# Reading a minibinder interface on the type IV secretion protein Rhs, one mutation at a time

The target is the type IV secretion protein Rhs from a Planctomycetia bacterium; the chain shown may be a single domain of it. The binder is a small protein of 63 residues.

Target sequence: MFATVSFTYDDRGRLIHEERMVSSGPSPEYDLAYAYDQAGNRLMKIDAINELETAYVYDVDDPETYASGNNMLEYTTVWDVGSESSVLVSTMWYDYGDDALGQSDRNGNPTRIVTETAADPGVYSATHFVYDKAQRVWLKRSGCG
Starting binder sequence: MEEEYEKLQKKLVEFNQSLDKVVKKARSSGNPQEIFIALNAFSQKHKKDREEIKALFEELDKK

Structure prediction before any mutation:
Amino acid sequence: MFATVSFTYDDRGRLIHEERMVSSGPSPEYDLAYAYDQAGNRLMKIDAINELETAYVYDVDDPETYASGNNMLEYTTVWDVGSESSVLVSTMWYDYGDDALGQSDRNGNPTRIVTETAADPGVYSATHFVYDKAQRVWLKRSGCG
Amino acid sequence: MEEEYEKLQKKLVEFNQSLDKVVKKARSSGNPQEIFIALNAFSQKHKKDREEIKALFEELDKK
């Protein structure tokens, strides 16, 4: 048994499709497609195997010039598109304020990611990040709230 | 390829702007459940747009 991973890129060298095929099956183990704005920010991901769509939403002051380097990811929404109706599965929110040590990240890295799922509306799961000078994650903590 | 990709980009930008308007309005309510309610209503209201986006992705994947 062996597997093949295939990658397809657009004219700007951005990944637009990846899939993994194993020799035993006619269907891929995963099949992911991506689309981007003119600045290279990812706008959408399609997971064909799991039938999920992810929308990426940025804090944009000027939507016509999406080429600005100041667009930081604000949140994502994940949708189950496997039925005749699309159903929201989860949201993920990205915060860039002070980390758990009271330090702000001035390099655009998130210090907290908060997830809410459709199974438990209003219940949040938070993951906290602390970065060193080399932008590596020093501390990761998960929990409700 | 280029024509379909540009069409997809344009459609996605418009879709995300409409989505963000709904999310920001719902978030201002202070009720976390309003975001899920608003997003599910948005999905139903914009079902045709989502279907068009899916079709554009499928055209690009034809190679």

The structures are computed, and so is each effect: it comes from comparing how a structure prediction model rates the interfaces, not from measurement.

The site is mostly strands, with loops at its edge. It is rich in aromatic and greasy side chains, with acidic residues among them. Two binder helices lie against it. On the first, Leu12 and Phe15 meet the target's Met44, Val23 meets Tyr75 and Trp93, and Lys24 pairs with the acidic Glu74. On the second, Phe36 and Leu39 cover the target's Leu88, Arg50 pairs with Glu53, and Phe57 sits over Ala33, Tyr34, Ala35 and Ile46.

Every mutation below is in the binder. Each round is compared with the reference, meaning the best design so far, and a mutation is carried forward only if its round beats that reference.

1. If we swap in Met1→Ile and Gln9→Trp together, does the binder hold onto the target any differently? Met1 has no lasting contact, while the side chain of Gln9, on the first helix, hydrogen-bonds to the backbone of the target's Tyr36. Yes, it is predicted to lose hold, and the reference stays. The model doesn't settle on a placement for either new residue. Tryptophan is far bulkier than glutamine and may not fit the same spot, though the pair can't be separated.

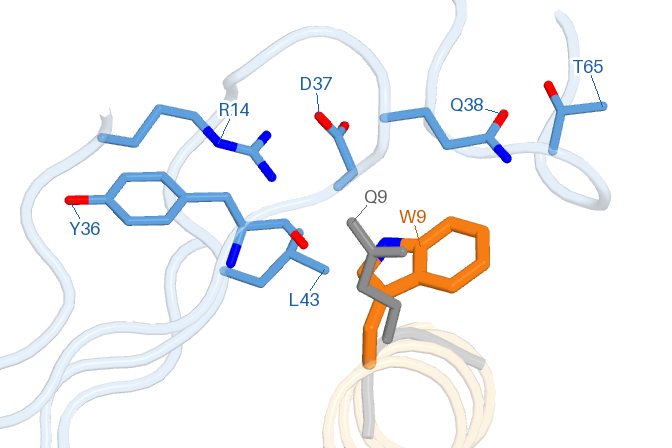
Close-up of Gln9→Trp, with the old side chain in gray, the new one in orange, and target residues including Tyr36, Asp37 and Gln38 in blue. Dashes in these pictures mark polar contacts in a single prediction; the description keeps to bonds found in a majority of the models.

2. Up, down or flat: where does predicted binding go after Leu19→Phe plus Pro32→Lys? Leu19 only grazes the target, near Val57, Tyr75 and Trp79. Pro32, at the start of the second helix, rests on the target's Gly122. Down, so neither mutation is kept. No reliable new contacts can be read, and nothing here shows which of the two does the harm.

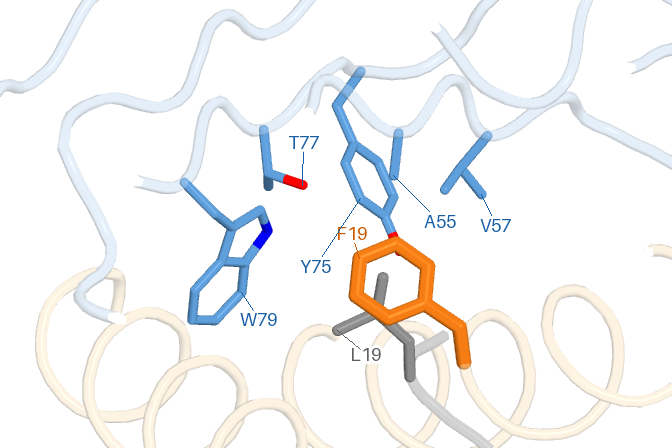
Close-up of Leu19→Phe beside the target's Ala55, Val57, Tyr75, Thr77 and Trp79.

3. Quick question: do Gln9→Lys and Phe57→Arg make the binder bind better? Gln9 again starts with its hydrogen bond to the backbone of the target's Tyr36, and Phe57 packs against Ala33, Tyr34, Ala35 and Ile46. No, the model expects worse binding, and the reference is unchanged. The new side chains have no dependable position. A likely factor is that arginine brings a charge to a mostly nonpolar patch.

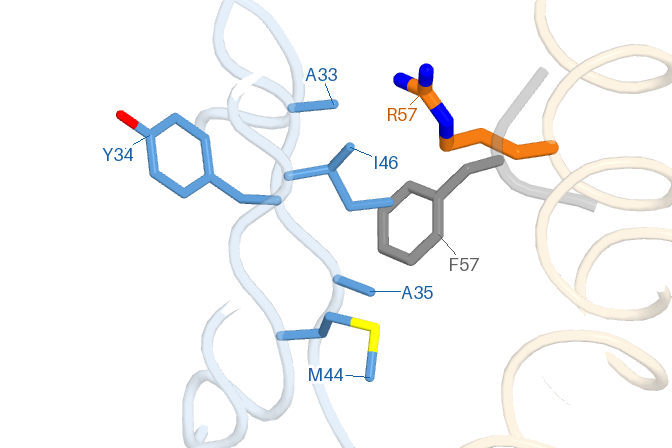
Close-up of Phe57→Arg with the target's Ala33, Tyr34, Ala35, Met44 and Ile46.

4. Would you expect Gln17→Asn with Lys24→Leu to destabilise the complex? Gln17 makes slight contact with the target's Pro63 and Tyr66, while Lys24 forms a salt bridge with Glu74. Yes, the complex is likely destabilised, and both mutations are dropped. The variant's contacts are too uncertain to describe. Leucine has no charge to offer Glu74, which probably contributes.

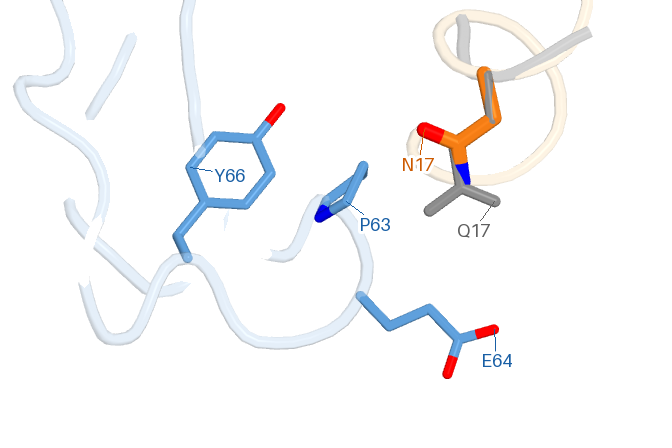
Close-up of Gln17→Asn near the target's Pro63, Glu64 and Tyr66.

5. What affinity change is expected for Tyr5→Met and Phe36→Val? Tyr5 hydrogen-bonds to the target's Asp10 and Arg14. Phe36 packs on a broad group: Leu88, Thr91, Glu116, Thr117 and Ala118. A decrease is predicted, and the reference holds. The model gives no trustworthy view of the new contacts. Valine is much smaller than phenylalanine and may leave part of that surface uncovered, but Tyr5 changes too.

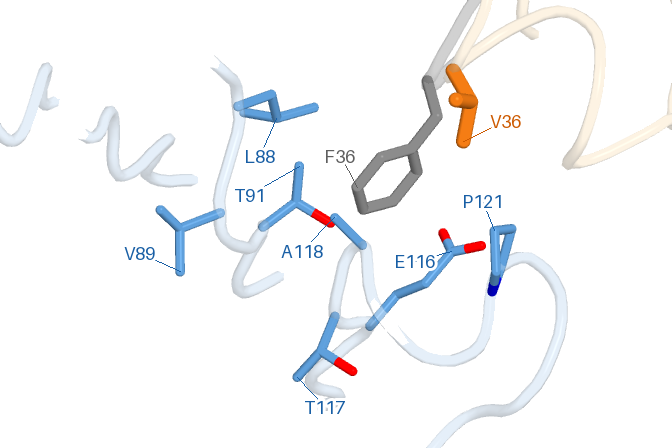
Close-up of Phe36→Val, laid onto the earlier design's pose, with the target's Leu88, Thr91, Glu116, Thr117 and Ala118.

6. Is Ser43→Tyr, a single mutation, worth pursuing for binding? Ser43 packs on the target's Trp79, and its side chain hydrogen-bonds to the backbone of Ser86. Not on this evidence: predicted binding is about the same, so serine stays. Tyr43 packs on Trp79 and Ser86 and gains a hydrogen bond to Trp79, but the one to the Ser86 backbone is gone. Elsewhere, Asp61 picks up the target's His17. Gains and losses may roughly cancel.

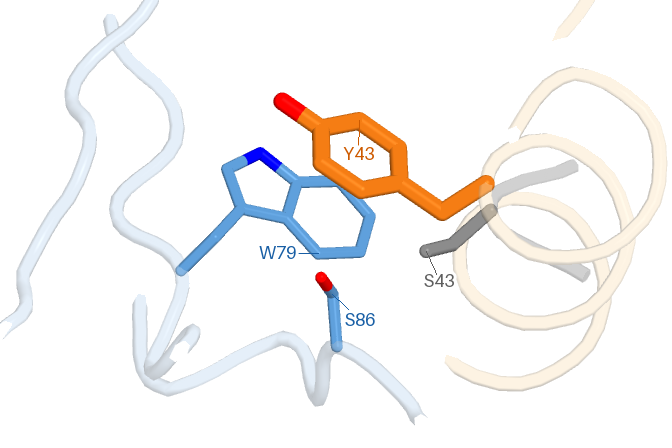
Close-up of Ser43→Tyr with the target's Trp79 and Ser86.

7. With Leu8→Trp and Phe57→Val swapped in, does the binder hold on any differently? Leu8 lightly brushes the target's Ala35, and Phe57 covers Ala33, Tyr34, Ala35 and Ile46. Yes, its grip is predicted to weaken, and the reference remains. The placement of both new residues is unclear. Valine is nonpolar like phenylalanine but much smaller, so it may fill the patch poorly.

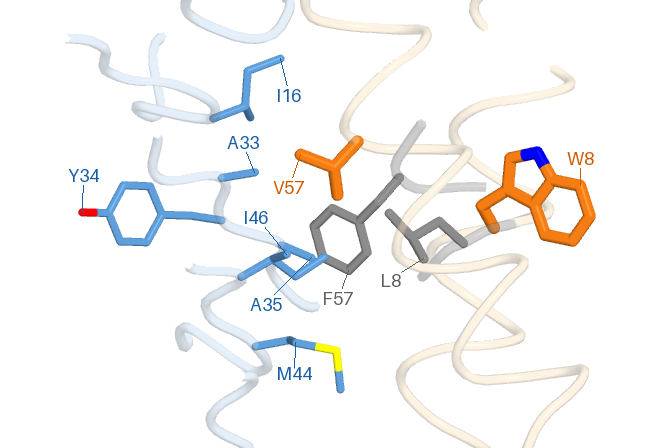
Close-up of Phe57→Val and Leu8→Trp around the target's Ile16, Ala33, Tyr34, Ala35, Met44 and Ile46.

8. Up, down or flat after Asn16→Asp and Lys24→His? The side chain of Asn16 hydrogen-bonds to the backbone of the target's Tyr56, and Lys24 makes its salt bridge with Glu74. Down, by the model's estimate, so both are left behind. The new contacts can't be read with confidence. Histidine is usually uncharged at neutral pH, so a weaker pairing with Glu74 is one plausible cause.

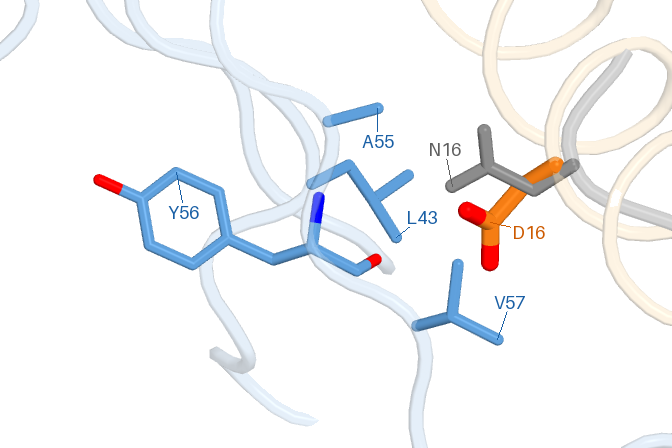
Close-up of Asn16→Asp with the target's Leu43, Ala55, Tyr56 and Val57.

9. Does Tyr5→Ala, on its own, make the binder bind the target better? This removes the side chain that hydrogen-bonds to the target's Asp10 and Arg14. No, binding is predicted to be worse, and tyrosine stays. Because this is the only change, the drop belongs to position 5. No firm pose emerges, but alanine is small and its side chain can't hydrogen-bond, which probably matters here.

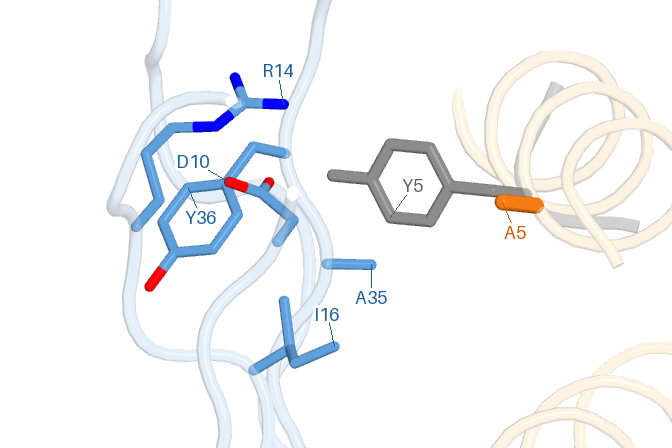
Close-up of Tyr5→Ala with the target's Asp10, Arg14, Ile16, Ala35 and Tyr36.

10. Would you expect Asp20→Glu together with Ile35→Ser to destabilise the complex? Asp20 packs on the target's Val57 and hydrogen-bonds to Tyr75, despite sitting close to the like-charged Glu74. Ile35 packs on Trp93. Yes, the prediction is a less stable complex, and the reference stands. The variant's interface isn't resolved. Serine is small and polar, so it is likely a poorer partner for Trp93, though Glu20 could also be at fault.

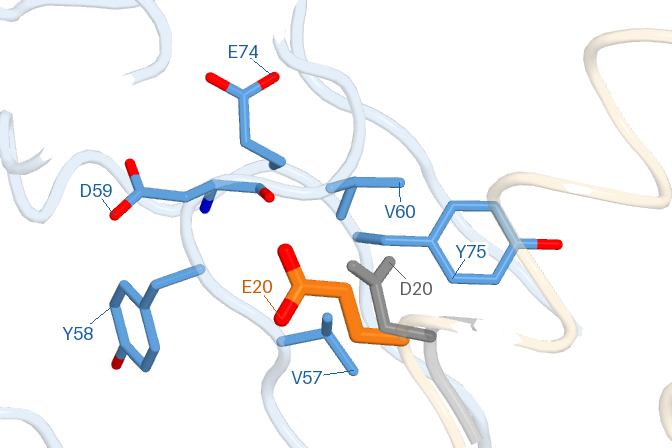
Close-up of Asp20→Glu with the target's Val57, Glu74 and Tyr75.

11. What is the expected affinity change for Asp20→Ser with Lys47→Ile? Asp20 has the contacts just described, and Lys47 reaches the backbone of the target's Glu84 with a side-chain hydrogen bond. A decrease is predicted, so neither goes forward. Where the new side chains end up is uncertain. Isoleucine's side chain can't hydrogen-bond, so that link is presumably lost, but the share due to each mutation is unknown.

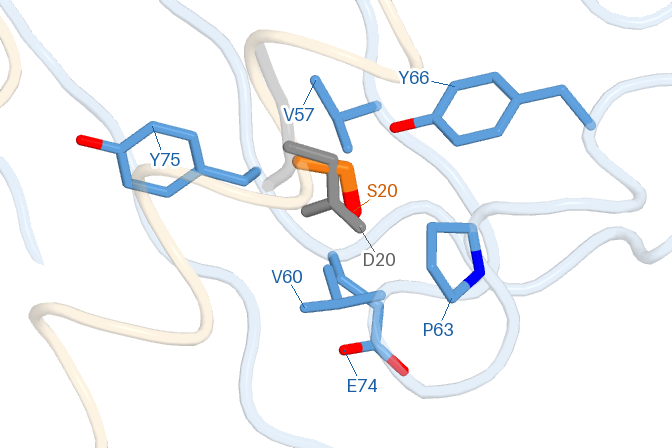
Close-up of Asp20→Ser with the target's Val57, Tyr66, Glu74 and Tyr75.

12. Are Glu2→Asn and Leu12→Trp worth pursuing for binding? Glu2 lies near the target's Asp11, which carries the same charge. Leu12 packs on Leu43 and Met44. No, the pair is predicted to bind worse, even though it removes a like-charge pairing, and the reference is kept. The model commits to no new contacts. Tryptophan may simply be too large for leucine's place.

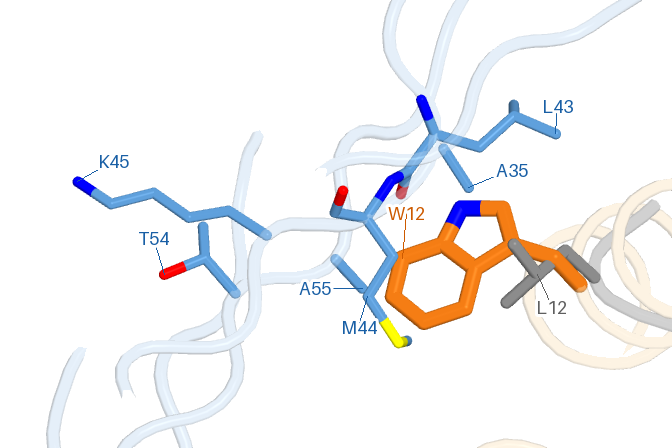
Close-up of Leu12→Trp, laid onto the earlier design's pose, with the target's Ala35, Leu43 and Met44.

13. If Tyr5→Val and Ser43→Gln go in, does the binder hold on any differently? Tyr5 hydrogen-bonds to the target's Asp10 and Arg14; Ser43 packs on Trp79 and bonds to the backbone of Ser86. Yes, it is expected to hold less well, so both revert. The new contacts remain undefined. Valine, like alanine in round 9, has no hydrogen-bonding side chain, which could account for some of the loss.

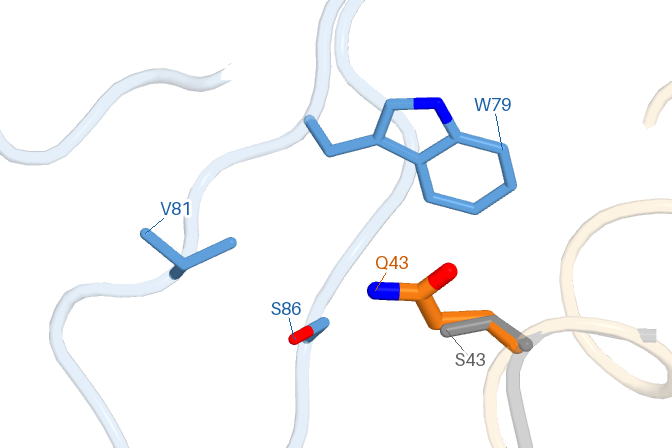
Close-up of Ser43→Gln with the target's Trp79, Val81 and Ser86.

14. Up, down or flat: predicted binding after Val13→Leu and Pro32→Ser? Val13 packs on the target's Tyr66, and Pro32 on Gly122. Up. Both mutations are carried forward in a new reference. Leu13 now touches Leu43, Tyr66 and Ala67, while Ser32 hydrogen-bonds to Glu116 and Tyr124. Asp61 also packs on His17. Leucine is larger than valine, and serine's side chain can hydrogen-bond where proline's can't; either or both may help.

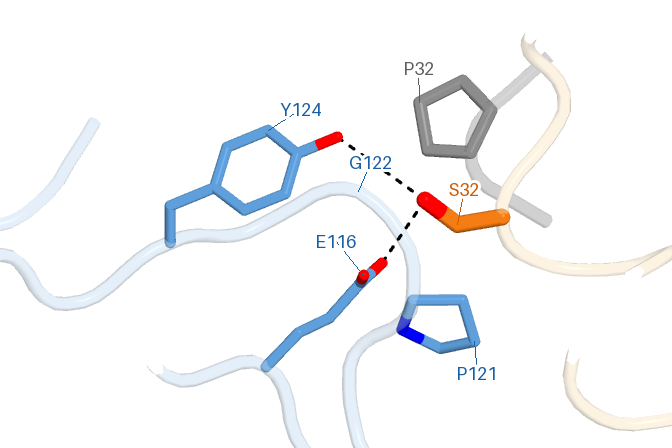
Close-up of Pro32→Ser with the target's Glu116, Pro121, Gly122 and Tyr124.

15. Do Tyr5→Glu and Phe57→Met make the binder bind better? In this reference Tyr5 hydrogen-bonds to the backbone of the target's Tyr36, and Phe57 packs on Ala33, Tyr34, Ala35, Met44 and Ile46. Yes, predicted binding goes up, and both are kept. Glu5 has no lasting contact. Met57 keeps all of phenylalanine's partners except Met44. Gln9 gains Asp37 and Lys54 gains Ile46, but Leu13 loses Leu43 and Ser43 loses Ser86. Such mixed changes don't explain the gain.

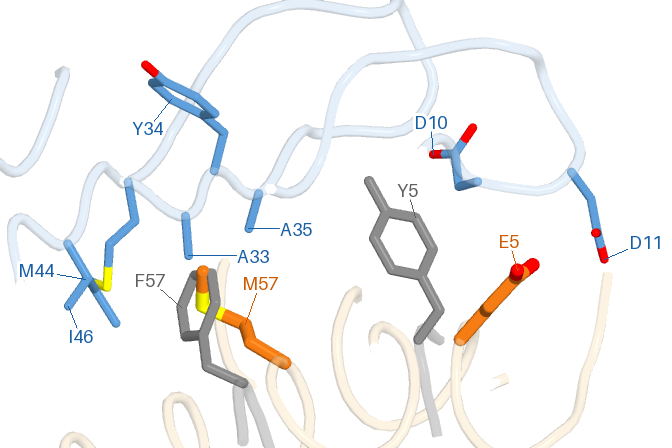
Close-up of Phe57→Met and Tyr5→Glu with the target's Asp10, Asp11, Ala33, Tyr34, Ala35, Met44 and Ile46.

16. Would you expect Leu12→Met and Met57→Val to destabilise the complex? Leu12 packs on the target's Ala35, Leu43 and Met44, and Met57 on Ala33, Tyr34, Ala35 and Ile46. Yes, and by a wide margin in the prediction; the reference stays. No clear pose is available. Valine is shorter than methionine and may reach less of the patch, in line with round 7, though Leu12 changes as well.

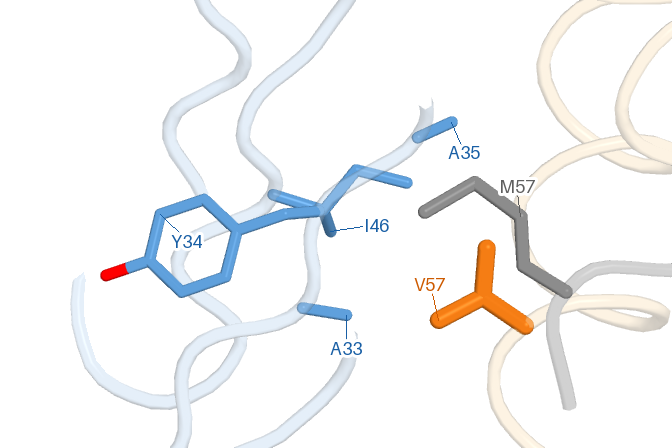
Close-up of Met57→Val with the target's Ala33, Tyr34, Ala35 and Ile46.

17. What affinity change is expected for Leu39→Lys with Asp61→Asn? Leu39 packs on the target's Trp79 and Leu88. Asp61 hydrogen-bonds to Thr8 and packs on His17. A large decrease is predicted, and both are rejected. Lys39 keeps Leu88 but loses Trp79, Asn61 touches only Ile16, and Ser32 loses Glu116, Pro121 and Tyr124. Phe42 gains Trp79 and Ser43 regains Ser86, without rescuing the result. A charged lysine probably suits this greasy spot badly.

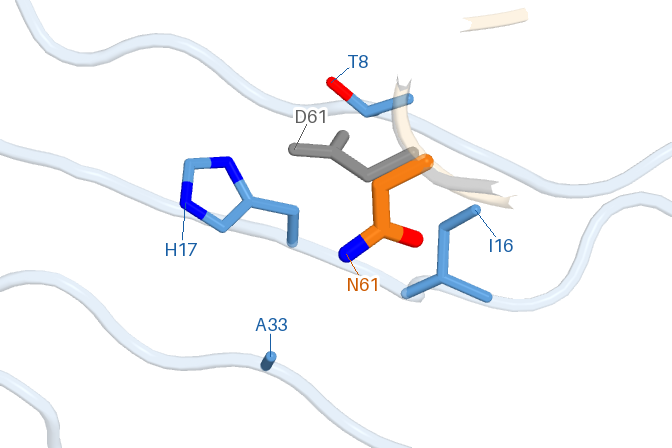
Close-up of Asp61→Asn with the target's Thr8, Ile16, His17 and Ala33.

18. Is Leu39→Phe, alone, worth pursuing for binding? Leucine packs on the target's Trp79 and Leu88. No, it is predicted to bind far worse, and leucine stays. Yet Phe39 keeps both partners and adds Thr77, so the contacts don't explain the drop. The larger ring may strain its surroundings, but that is only a guess.

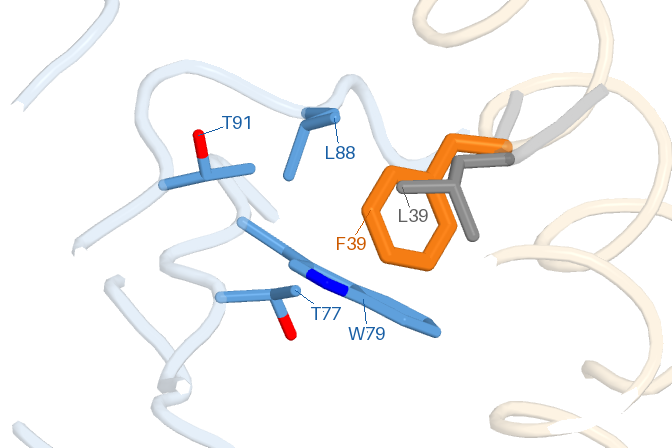
Close-up of Leu39→Phe with the target's Thr77, Trp79, Leu88 and Thr91.

19. If we swap in Ser43→Tyr again, now on the updated reference, does the binder hold on any differently? Ser43 packs on the target's Trp79 and hydrogen-bonds to Ser86. Yes, it is predicted to hold on better, and the mutation is kept. Tyr43 hydrogen-bonds to Glu53 and packs on Glu53, Trp79 and Ser86. Nearby, Gln44 bonds to the backbone of Ser86 and Lys54 packs on Glu53; Ser32 adds a bond to the backbone of Gly122. Tyrosine offers both an aromatic ring and a hydroxyl, which likely suits this mixed patch.

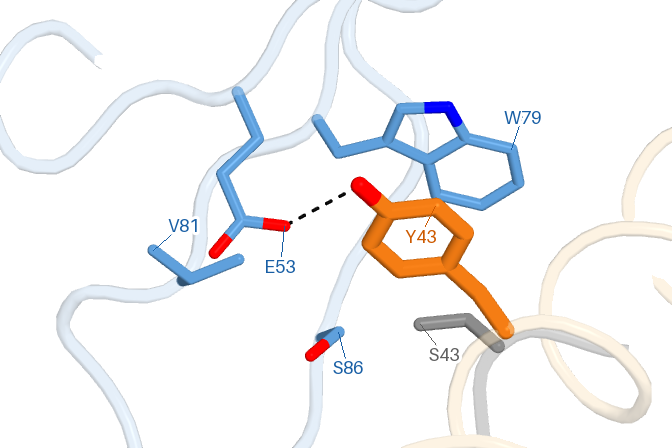
Close-up of Ser43→Tyr with the target's Glu53, Trp79, Val81 and Ser86.

The last reference is the best design overall, predicted to bind far better than the start. It carries Tyr5→Glu, Val13→Leu, Pro32→Ser, Ser43→Tyr and Phe57→Met.

Final binder sequence: MEEEEEKLQKKLLEFNQSLDKVVKKARSSGNSQEIFIALNAFYQKHKKDREEIKALMEELDKK

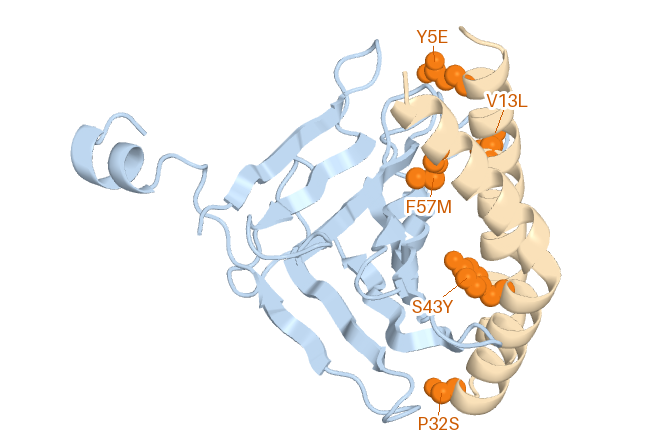
The whole final complex, with the target in pale blue, the binder in pale orange, and the side chains that differ from the start as orange spheres.

What does this target want from a binder? The predictions favor nonpolar side chains of the right size over its greasy strands. Leu39 has the clearest case: phenylalanine alone is predicted to be much worse, and lysine fails in a pair. Leu12 also looks best left alone, though its replacements were only tried in pairs. At position 57, facing Ala33, Tyr34, Ala35 and Ile46, methionine is favored, while valine and arginine appear only in losing pairs. Phe36 and Ile35 seem worth keeping for similar reasons, with the same doubt.

Around that core, polar groups should match their partners. Lys24 faces Glu74, and both uncharged replacements come in losing pairs. Asp20, Asn16 and Lys47 are best kept until tested singly. Arg50 pairs with Glu53 and is never mutated, so its value is inferred from contacts alone. Near the loop, Ser32 suits Glu116 and Tyr124, but its predicted gain arrives with Leu13.

Context matters too. Tyr43 is predicted to be neutral in the starting design and helpful later, so a flat result can deserve a second look. At position 5, alanine alone is predicted to hurt the starting design, yet glutamate is accepted later alongside Met57, so tyrosine isn't strictly required. The predictions favor avoiding charge on the greasy patches and keeping the side chains that cover them from shrinking too far. They also warn against assuming that more contacts mean tighter predicted binding.